# Designing an antibody against a streptococcal MmcQ/YjbR protein

One tyrosine on a loop of the target, an MmcQ/YjbR family DNA-binding protein from Streptococcus, meets both chains of the starting antibody Fv. Every structure and binding effect described here is a computer prediction, not a measurement.

Target sequence: MKAQDKIEFCKEVGQSLPGAKVYFRDGWDCFYFDLEGKYFAMMGVDEDAYITLKNNPDKNEELRQVYSDVIRPGYYTSKKHWNSIDLHAEEITSNMLEQLIKESYNLVFATLTKKGIVCLKQMKL

Starting Fv: VH: QVQLVQSGAEVKKPGASVKVSCKASGYEDDDPYIQWVRQAPGQGLEWMGEINTFSGRPEYTENFKDRVTMTRDTSTSTVYMELSSLRSEDTAVYYCAREVFSDTPPEFDTVWGQGTLVTVSS VL: DIQMTQSPSSLSASVGDRVTITCGASENIRSSLNWYQQKPGKAPKLLIYGISRLADGVPSRFSGSGSGTDFTLTISSLQPEDFATYYCQNSRSPPRTFGQGTKVEIK

Folding the sequences together gives this model.
């Protein structure tokens, strides 16, 4: 898959998640994956095609070691909780991206306030 | 707020070692990397290396890799930078620094220690 | 190691002048470029991150631009408090090297 195909795939996965909104921010030049005002992904495009995703800290360290050239500590984010994943890299499959995006969504979902959780239950499932 | 407080100034002779501490206090957040940057009198900033305080794993520039050791003490939220085989050109202010990120809304900044003057003289 | 090369190494300017400082990277660092301001006797202060994003509290007369290997810091109308030394930094991956600095002095 080309990086542009992976960008469209990530947008589709993000938009499929209950309560999620995916939109481009011109001043930041990236896509934001928004859940009730909290971001669960940030995705650069074109030459800077990467997706920044939240994960368990130990898993983030594992991924960096296994994919040391293509998965790095999150750019301009908490490097304990976020990794940046190069969408140009062929070893990054759509199955991996789908799993990592859903995991980031679930982690952010778990941080929502009581009110936000009620709204999401009414919208999904 | 995150603050970085460094150990005090040191005077050393050539060939000795120096160990500078950097203690994080205030709001402890999630960025595990502490970077070390030095500045000789009248000179620019020189990046020396960083340590991931979560894993304990350091990364050094080629210029320092044979003489620098970075370590952490997680129980005291303190990192150490030890520079060995000191020379007069190692006279500098040594800074520790870290990145600070907020995700609501997304904001990024850096926090710097006050600096530690290390003087190497015969 | 990625080398960061600033130009000029120093400049003299008057209050109200437009000042431009350039920074070149020896490799593509994508959008991972920071700019710092440093005044004598003080630690550096982050001005700009990710090429063009202003850090909190930084006046809008500061702007950053560029891509990949070529970057620019602009001060649209120099103020008395802007006389300082400015550094670019590669923030993509270790080593997170700095440029050699650009000293902005009062003319």
């Amino acid at each position: 898959m080309k990086a542009q195909d992976k960008i469209e795939f990530c947008k589709e996965v993000g938009q499929s998640l209950p309560g999620a909104k995916v939109y481009f921010r011109d001043g930041w030049d990236c896509f934001y994956f928004d859940l009730e005002g909290k971001y669960f992904a940030m995705m650069g495009v074109d030459e800077d095609a990467y997706i920044t995703l939240k994960n368990n800290p130990d898993k983030n360290e594992e991924l960096r070691q296994v994919y040391s050239d293509v998965i790095r500590p999150g750019y301009y984010t908490s490097k304990k909780h976020w990794n940046s994943i190069d969408l140009h890299a062929e070893e990054i499959t759509s199955n991996m991206l789908e799993q990592l995006i859903k995991e980031s969504y679930n982690l952010v979902f778990a941080t929502l306030t009581k009110k936000g959780i009620v709204c999401l239950k009414q919208m999904k499932l | 707020q995150v603050q970085l407080v460094q150990s005090g100034a040191e005077v050393k002779k050539p060939g000795a070692s120096v160990k500078v501490s950097c203690k994080a206090s205030g709001y402890e957040d999630d960025d595990p990397y502490i970077q070390w940057v030095r500045q000789a009198p009248g000179q620019g900033l020189e990046w020396m290396g960083e340590i991931n305080t979560f894993s304990g794993r350091p990364e050094y520039t080629e210029n320092f890799k044979d003489r620098v050791t970075m370590t952490r003490d997680t129980s005291t939220s303190t990192v150490y930078m030890e520079l060995s085989s000191l020379r007069s050109e190692d006279t500098a202010v040594y800074y520790c620094a870290r990145e600070v990120f907020s995700d609501t809304p997304p904001e990024f900044d850096t926090v710097w220690g006050q600096g530690t003057l290390v003087t190497v003289s015969s | 190691d990625i080398q960061m090369t600033q130009s000029p190494s120093s400049l003299s300017a008057s209050v109200g002048d437009r000042v431009t400082i350039t920074c070149g990277a020896s490799e593509n660092i994508r959008s991972s470029l920071n700019w710092y301001q440093q005044k004598p006797g003080k630690a550096p202060k982050l001005l700009i991150y990710g090429i063009s994003r202003l850090a909190d509290g930084v006046p809008s007369r500061f702007s950053g631009s560029g891509s990949g290997t070529d970057f620019t810091l602009t001060i649209s109308s120099l103020q008395p408090e802007d006389f300082a030394t400015y550094y670019c930094q590669n923030s993509r991956s270790p080593p997170r090297t700095f440029g050699q600095g650009t000293k902005v002095e009062i003319k």

That tyrosine is Tyr76, and its loop also carries Tyr75, Lys79, Lys80 and His81. Antibody residues are marked VH or VL and numbered sequentially along each chain, while unmarked residues belong to the target. Each mutant is made from and compared with the current lead, initially the starting Fv.

1. What happens with VH Tyr33Phe + Asp103Ser? VH Tyr33 in CDR-H1 rests against Pro73 and Lys79, while VH Asp103 in CDR-H3 has no steady partner. The pair is disfavored by the calculation and set aside. Phenylalanine keeps the ring's contacts and serine grazes Tyr39, but VH Asp30 loses its hold on His81. Neither change can be blamed separately.

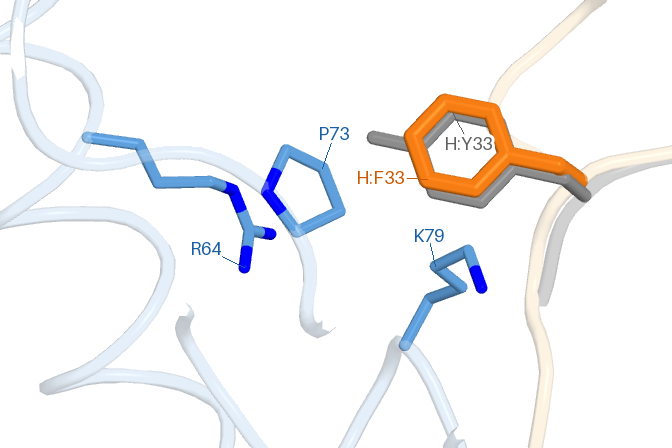
VH Tyr33Phe near target Pro73 and Lys79, with the old side chain gray, the new one orange and target residues blue. Here and below, any dashes link polar atoms that lie close in one sampled model; the discussion ignores those that don't recur across predictions.

2. VL Ser93 in CDR-L3 hydrogen-bonds to Arg72, so how does VL Ser93Trp fare? It is predicted to be harmless, without a gain, and serine stays. The indole lies against Arg72, perhaps making up for the hydrogen bond. VH Asp30 again lets go of His81, so that loss alone probably does not explain the previous result.

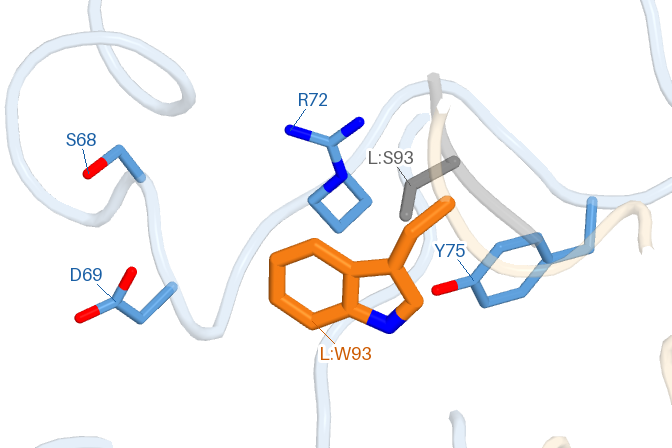
VL Ser93Trp near target Asp69, Arg72 and Tyr75.

3. What if CDR-H1 turns hydrophobic through VH Asp30Leu + Asp31Phe? The first aspartate hydrogen-bonds to His81 and, backbone to backbone, to Lys80, while the second leans on Lys79. The predicted loss is large, and both aspartates stay. The mutant cannot be placed reliably on the target, so its contacts are unknown. Acidic side chains plausibly suit this lysine-bearing loop better than greasy ones.

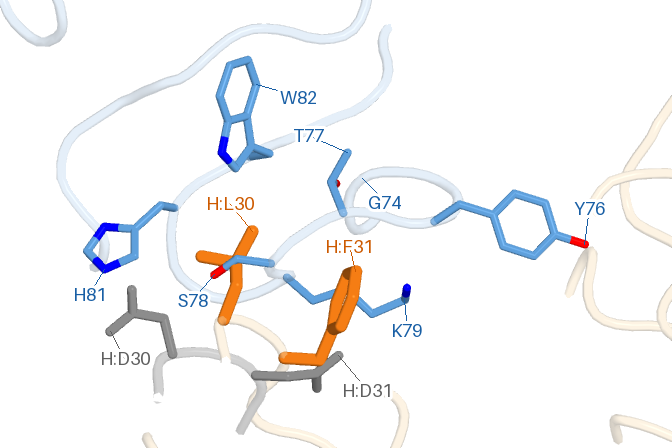
VH Asp30Leu + Asp31Phe, laid onto the earlier pose near target Ser78, Lys79 and His81.

4. VH Phe108 in CDR-H3 sits against Tyr76; what does VH Phe108Ser do? The calculation strongly disfavors it, and phenylalanine is kept. No trustworthy binding arrangement emerges. Because this change stands alone, it suggests that Tyr76 needs a nonpolar neighbor here, a role that small, polar serine cannot fill.

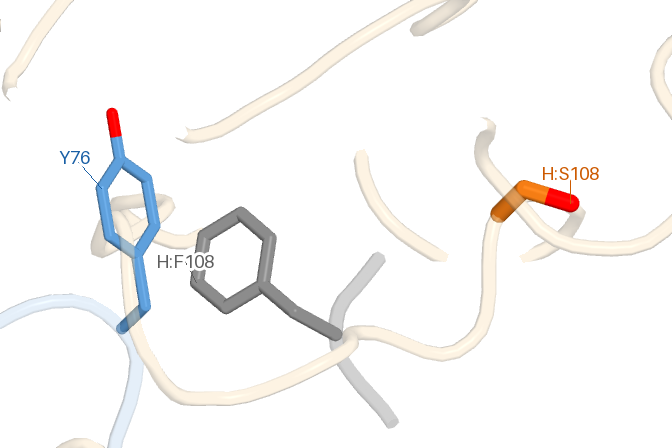
VH Phe108Ser, laid onto the earlier pose beside target Tyr76.

5. How about VH Phe101Tyr + VL Ser93Arg, where the CDR-H3 phenylalanine touches Thr77 and the serine bonds to Arg72? This is a predicted gain, and the mutant becomes the current lead. VH Tyr101 spreads across Tyr76, Thr77 and Ser78, whereas VL Arg93 only brushes Arg72. Broader coverage of the loop is a plausible reason, though neither change is tested alone.

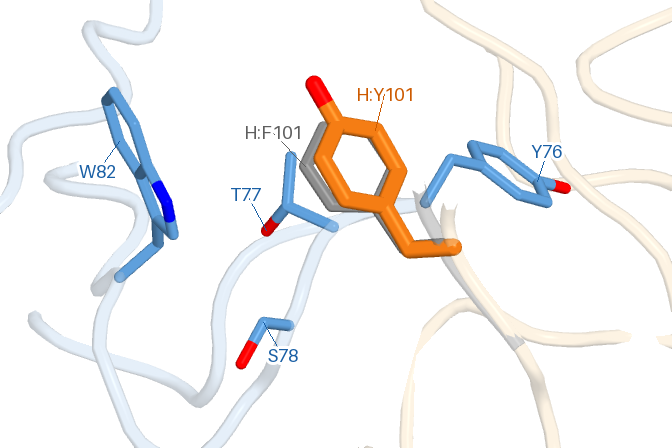
VH Phe101Tyr near target Tyr76, Thr77 and Ser78.

6. VL Arg30 in CDR-L1 forms a salt bridge with Asp86, hydrogen-bonds to the Glu47 backbone and touches Asp48. What follows from VL Arg30Ile? Predicted binding hardly moves, and arginine stays. Isoleucine retains only the packing against Asp48. The polar links may be worth little overall, since charged groups must shed water to form them.

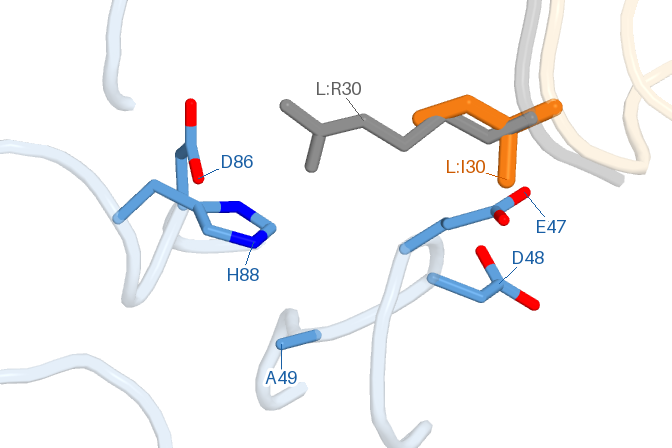
VL Arg30Ile near target Glu47, Asp48 and Asp86.

7. How does the site respond to VH Phe108Leu + VL Asn34Tyr? Both original residues press against Tyr76, and the CDR-L1 asparagine also hydrogen-bonds to it. The pair is predicted to be very harmful and is dropped. Both replacements still touch Tyr76, but it loses its hydrogen bonds to the asparagine and the backbones of VL Leu33 and VL Gly50, bonding instead to the VL Ser31 backbone. The reshaped pocket probably seats the ring less well.

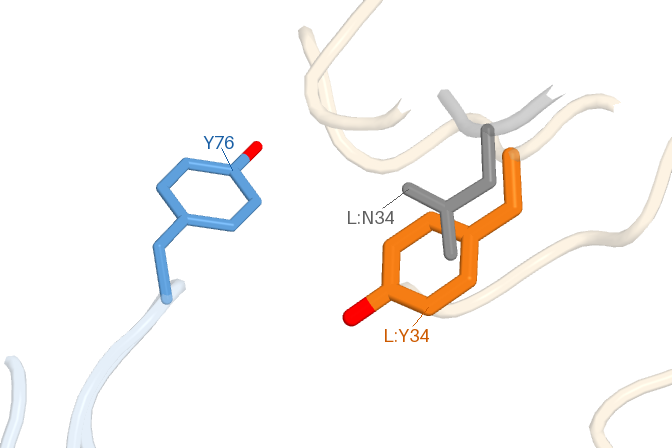
VL Asn34Tyr beside target Tyr76.

8. In CDR-L1, VL Ser31 hydrogen-bonds to Asp48, and VL Ser32 skims Tyr75 and Tyr76. Where does VL Ser31Lys + Ser32Val take us? It is favored by the calculation and becomes the current lead. Lysine forms a salt bridge with Asp46, valine nestles against both tyrosines, and VL Asn28 picks up a hydrogen bond to Asp48. Charge pairing and added nonpolar contact may both contribute.

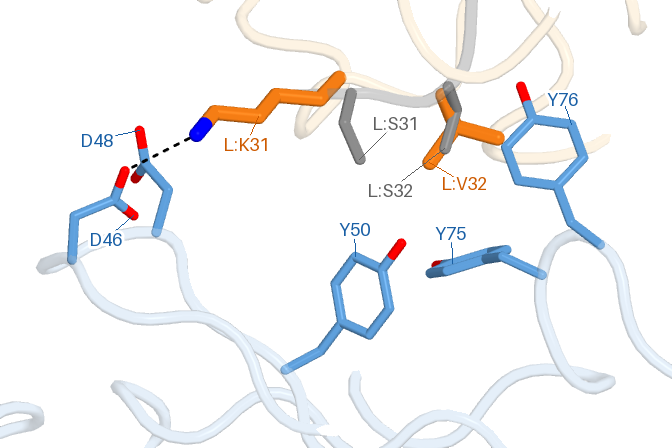
VL Ser31Lys + Ser32Val near target Asp46, Asp48, Tyr75 and Tyr76.

9. What would you expect from VL Leu33Tyr + Tyr49Lys? The CDR-L1 leucine bonds to Tyr76 through its backbone, and the framework tyrosine lies against that same ring. A predicted loss results, so neither change is kept. Both contacts persist, and VL Arg93 even gains a salt bridge with Asp69, so the contacts do not explain the outcome.

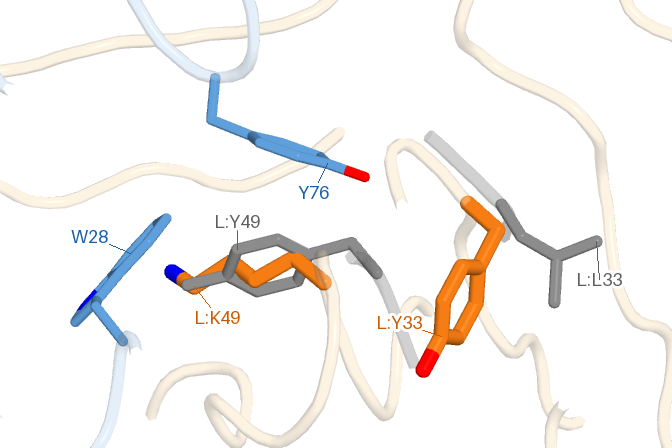
VL Leu33Tyr + Tyr49Lys near target Trp28 and Tyr76.

10. VL Asn28 bonds to Asp48, while VL Arg96 in CDR-L3 sits near the similarly charged Arg72. What comes of VL Asn28Lys + Arg96Leu? The calculation finds little difference, and the current lead stands. The new lysine pairs with Glu47, leucine makes no lasting contact, and VL Lys31 switches from Asp46 to Asp48. Removing an apparent repulsion brings no net benefit in this combination, perhaps because these charges are screened by water.

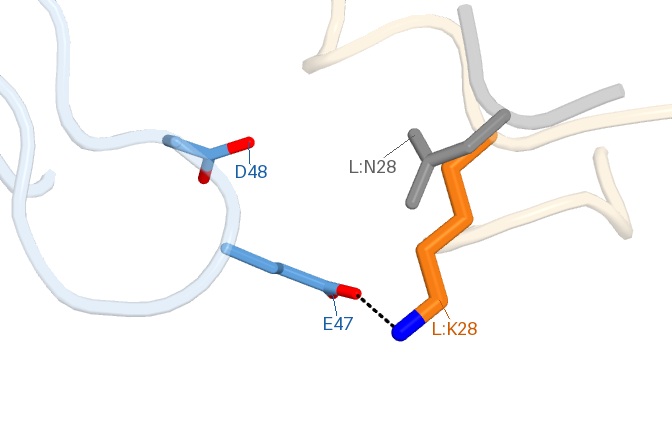
VL Asn28Lys near target Glu47 and Asp48.

11. And VH Ser55Gly + VL Tyr49Gln, given that the CDR-H2 serine just reaches Glu61 and the tyrosine flanks Tyr76? The mutant is strongly disfavored by the calculation and discarded. Glycine has no steady partner, glutamine merely grazes Trp28, and the antibody shifts on the target. VH Pro105 now meets Met42 and Thr77, but CDR-H1 loses packing against Lys79 and Lys80. Both mutants lacking VL Tyr49 lose ground, suggesting that its ring matters, although each carries another change.

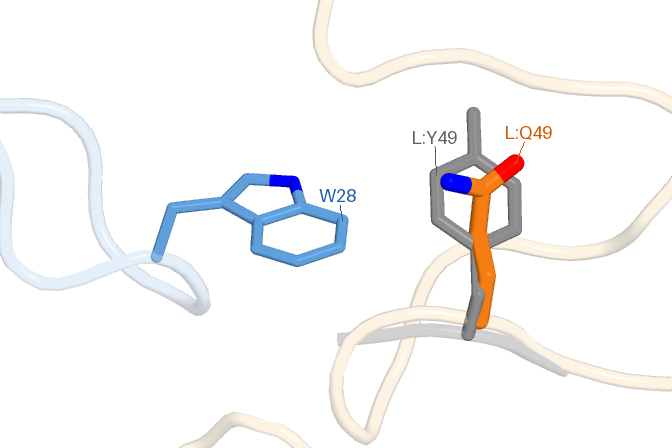
VL Tyr49Gln near target Trp28, with the old binder laid onto the new pose.

12. VH Glu99 in CDR-H3 makes a salt bridge with Lys79. How does VH Glu99Trp compare? It brings a large predicted loss, and glutamate remains. Tryptophan touches Lys79 but cannot balance its charge, and CDR-L1 rearranges its contacts around Asp46 and Asp48. The missing charge pair is the likely cause, possibly compounded by the indole's bulk.

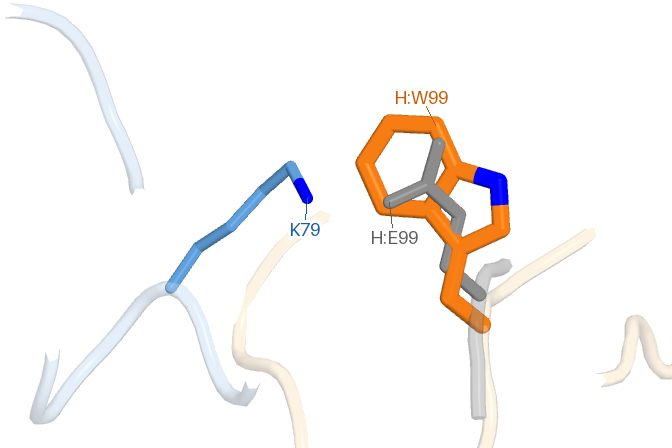
VH Glu99Trp beside target Lys79.

13. What of VH Ser55Arg + VL Arg53Tyr? The serine lightly contacts Glu61, and the CDR-L2 arginine lies along Trp28 and bonds to its backbone. The pair is predicted to be neutral and is not adopted. Tyrosine preserves both interactions with Trp28, while VH Arg55 touches Glu61 and pairs with Asp58, and VL Arg92 pairs with Asp86. Extra salt bridges, it seems, need not strengthen predicted binding.

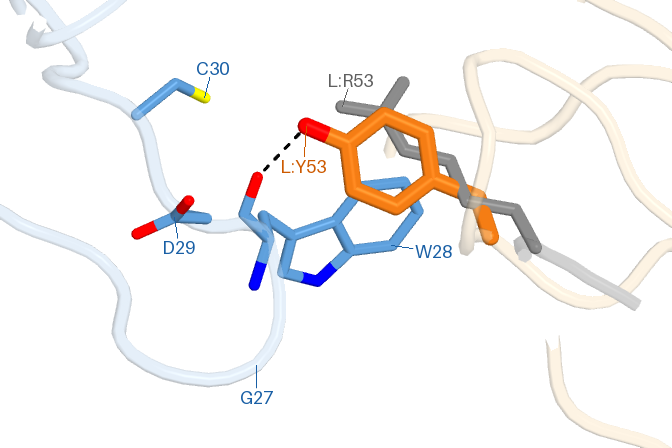
VL Arg53Tyr near target Gly27, Trp28 and Asp29.

14. VL Val32 rests on Tyr75 and Tyr76, and VL Ser91 in CDR-L3 brushes Tyr75. Which way does VL Val32Ile + Ser91Ala go? The prediction is roughly a tie, leaving the current lead in place. Isoleucine additionally reaches Tyr50, alanine grazes Tyr76, and VH Tyr33 gains a hydrogen bond to Arg64. Valine may already supply most of the useful packing.

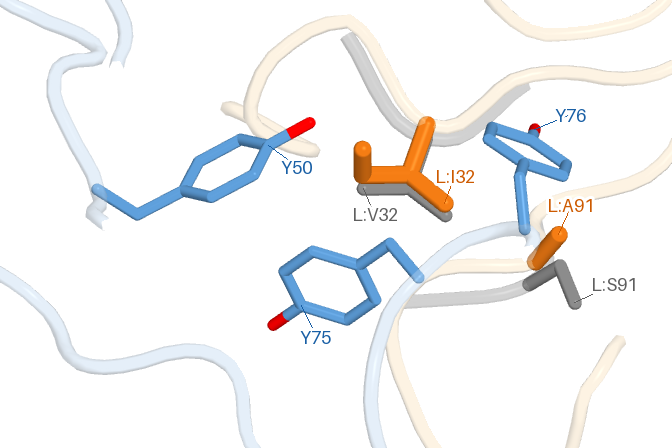
VL Val32Ile + Ser91Ala near target Tyr50, Tyr75 and Tyr76.

15. VH Asp31 leans on Lys79, so what does the extra methylene of VH Asp31Glu do? It is predicted to be helpful, and this mutant becomes the current lead. Glutamate keeps the packing and adds a hydrogen bond to the Lys79 backbone. The longer side chain probably supplies the reach while preserving a negative charge beside the lysines.

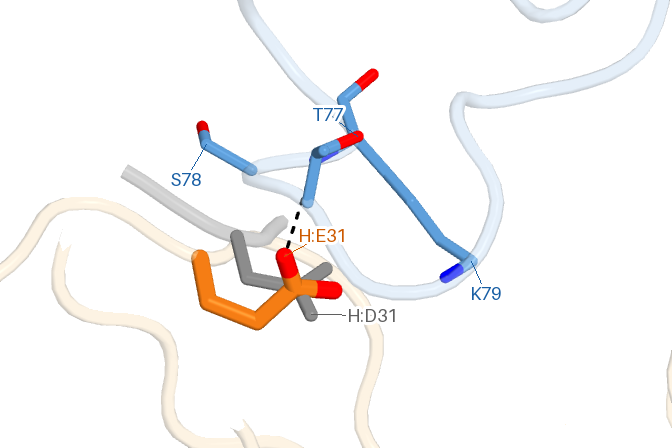
VH Asp31Glu near target Thr77, Ser78 and Lys79.

16. How does VH Phe54Tyr + VL Arg53Ile turn out? The CDR-H2 phenylalanine sits among Pro57, Glu61 and Lys80, and the arginine holds Trp28 by packing and by a bond to its backbone. Computed binding is essentially unchanged, so neither change is carried forward. Tyrosine keeps the packing and adds a hydrogen bond to Asp58, while isoleucine touches Trp28 without bonding to it. The effects may each be small, or they may cancel.

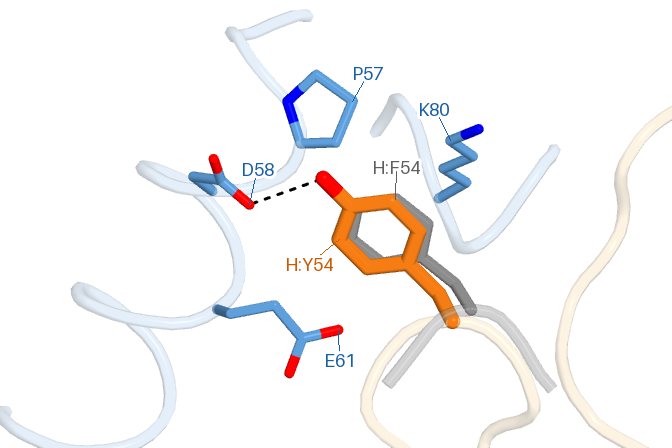
VH Phe54Tyr near target Pro57, Asp58, Glu61 and Lys80.

The best design is mutant 15, which carries VH Asp31Glu + Phe101Tyr and VL Ser31Lys + Ser32Val + Ser93Arg. The calculation strongly favors it over the start, and its interface is modelled with confidence.

Final Fv: VH: QVQLVQSGAEVKKPGASVKVSCKASGYEDDEPYIQWVRQAPGQGLEWMGEINTFSGRPEYTENFKDRVTMTRDTSTSTVYMELSSLRSEDTAVYYCAREVYSDTPPEFDTVWGQGTLVTVSS VL: DIQMTQSPSSLSASVGDRVTITCGASENIRKVLNWYQQKPGKAPKLLIYGISRLADGVPSRFSGSGSGTDFTLTISSLQPEDFATYYCQNSRRPPRTFGQGTKVEIK

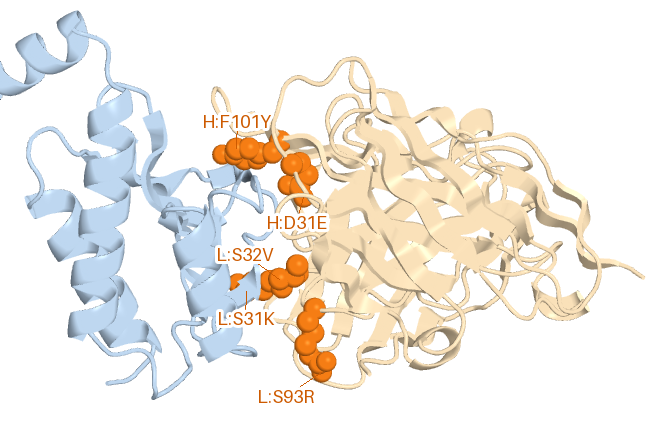
The final complex, with the target pale blue, the binder pale orange and side chains that differ from the start as orange spheres.

What, then, does this target want from a binder? The predictions favor enclosing Tyr76 with the aromatic rings of VH Phe108, VH Tyr101 and VL Tyr49, plus a branched nonpolar side chain at VL position 32. VL Asn34 and the backbones of VL Leu33 and VL Gly50 supply its hydrogen bonds. Around Lys79, Lys80 and His81, the predictions favor acidic residues: VH Glu99 for the salt bridge, VH Asp30, and glutamate over aspartate at VH position 31. In the final model, positive side chains face the target's acids, with VL Lys31 at Asp46 and VL Arg92 and VL Arg93 at Asp69.

The calculation disfavors mutants that strip aromatic rings from the Tyr76 pocket, disturb its hydrogen bonds, or put bulky hydrophobic groups in place of the acids facing the lysines. VL positions 30 and 53 appear more tolerant, and an added contact elsewhere is no guarantee of a predicted gain.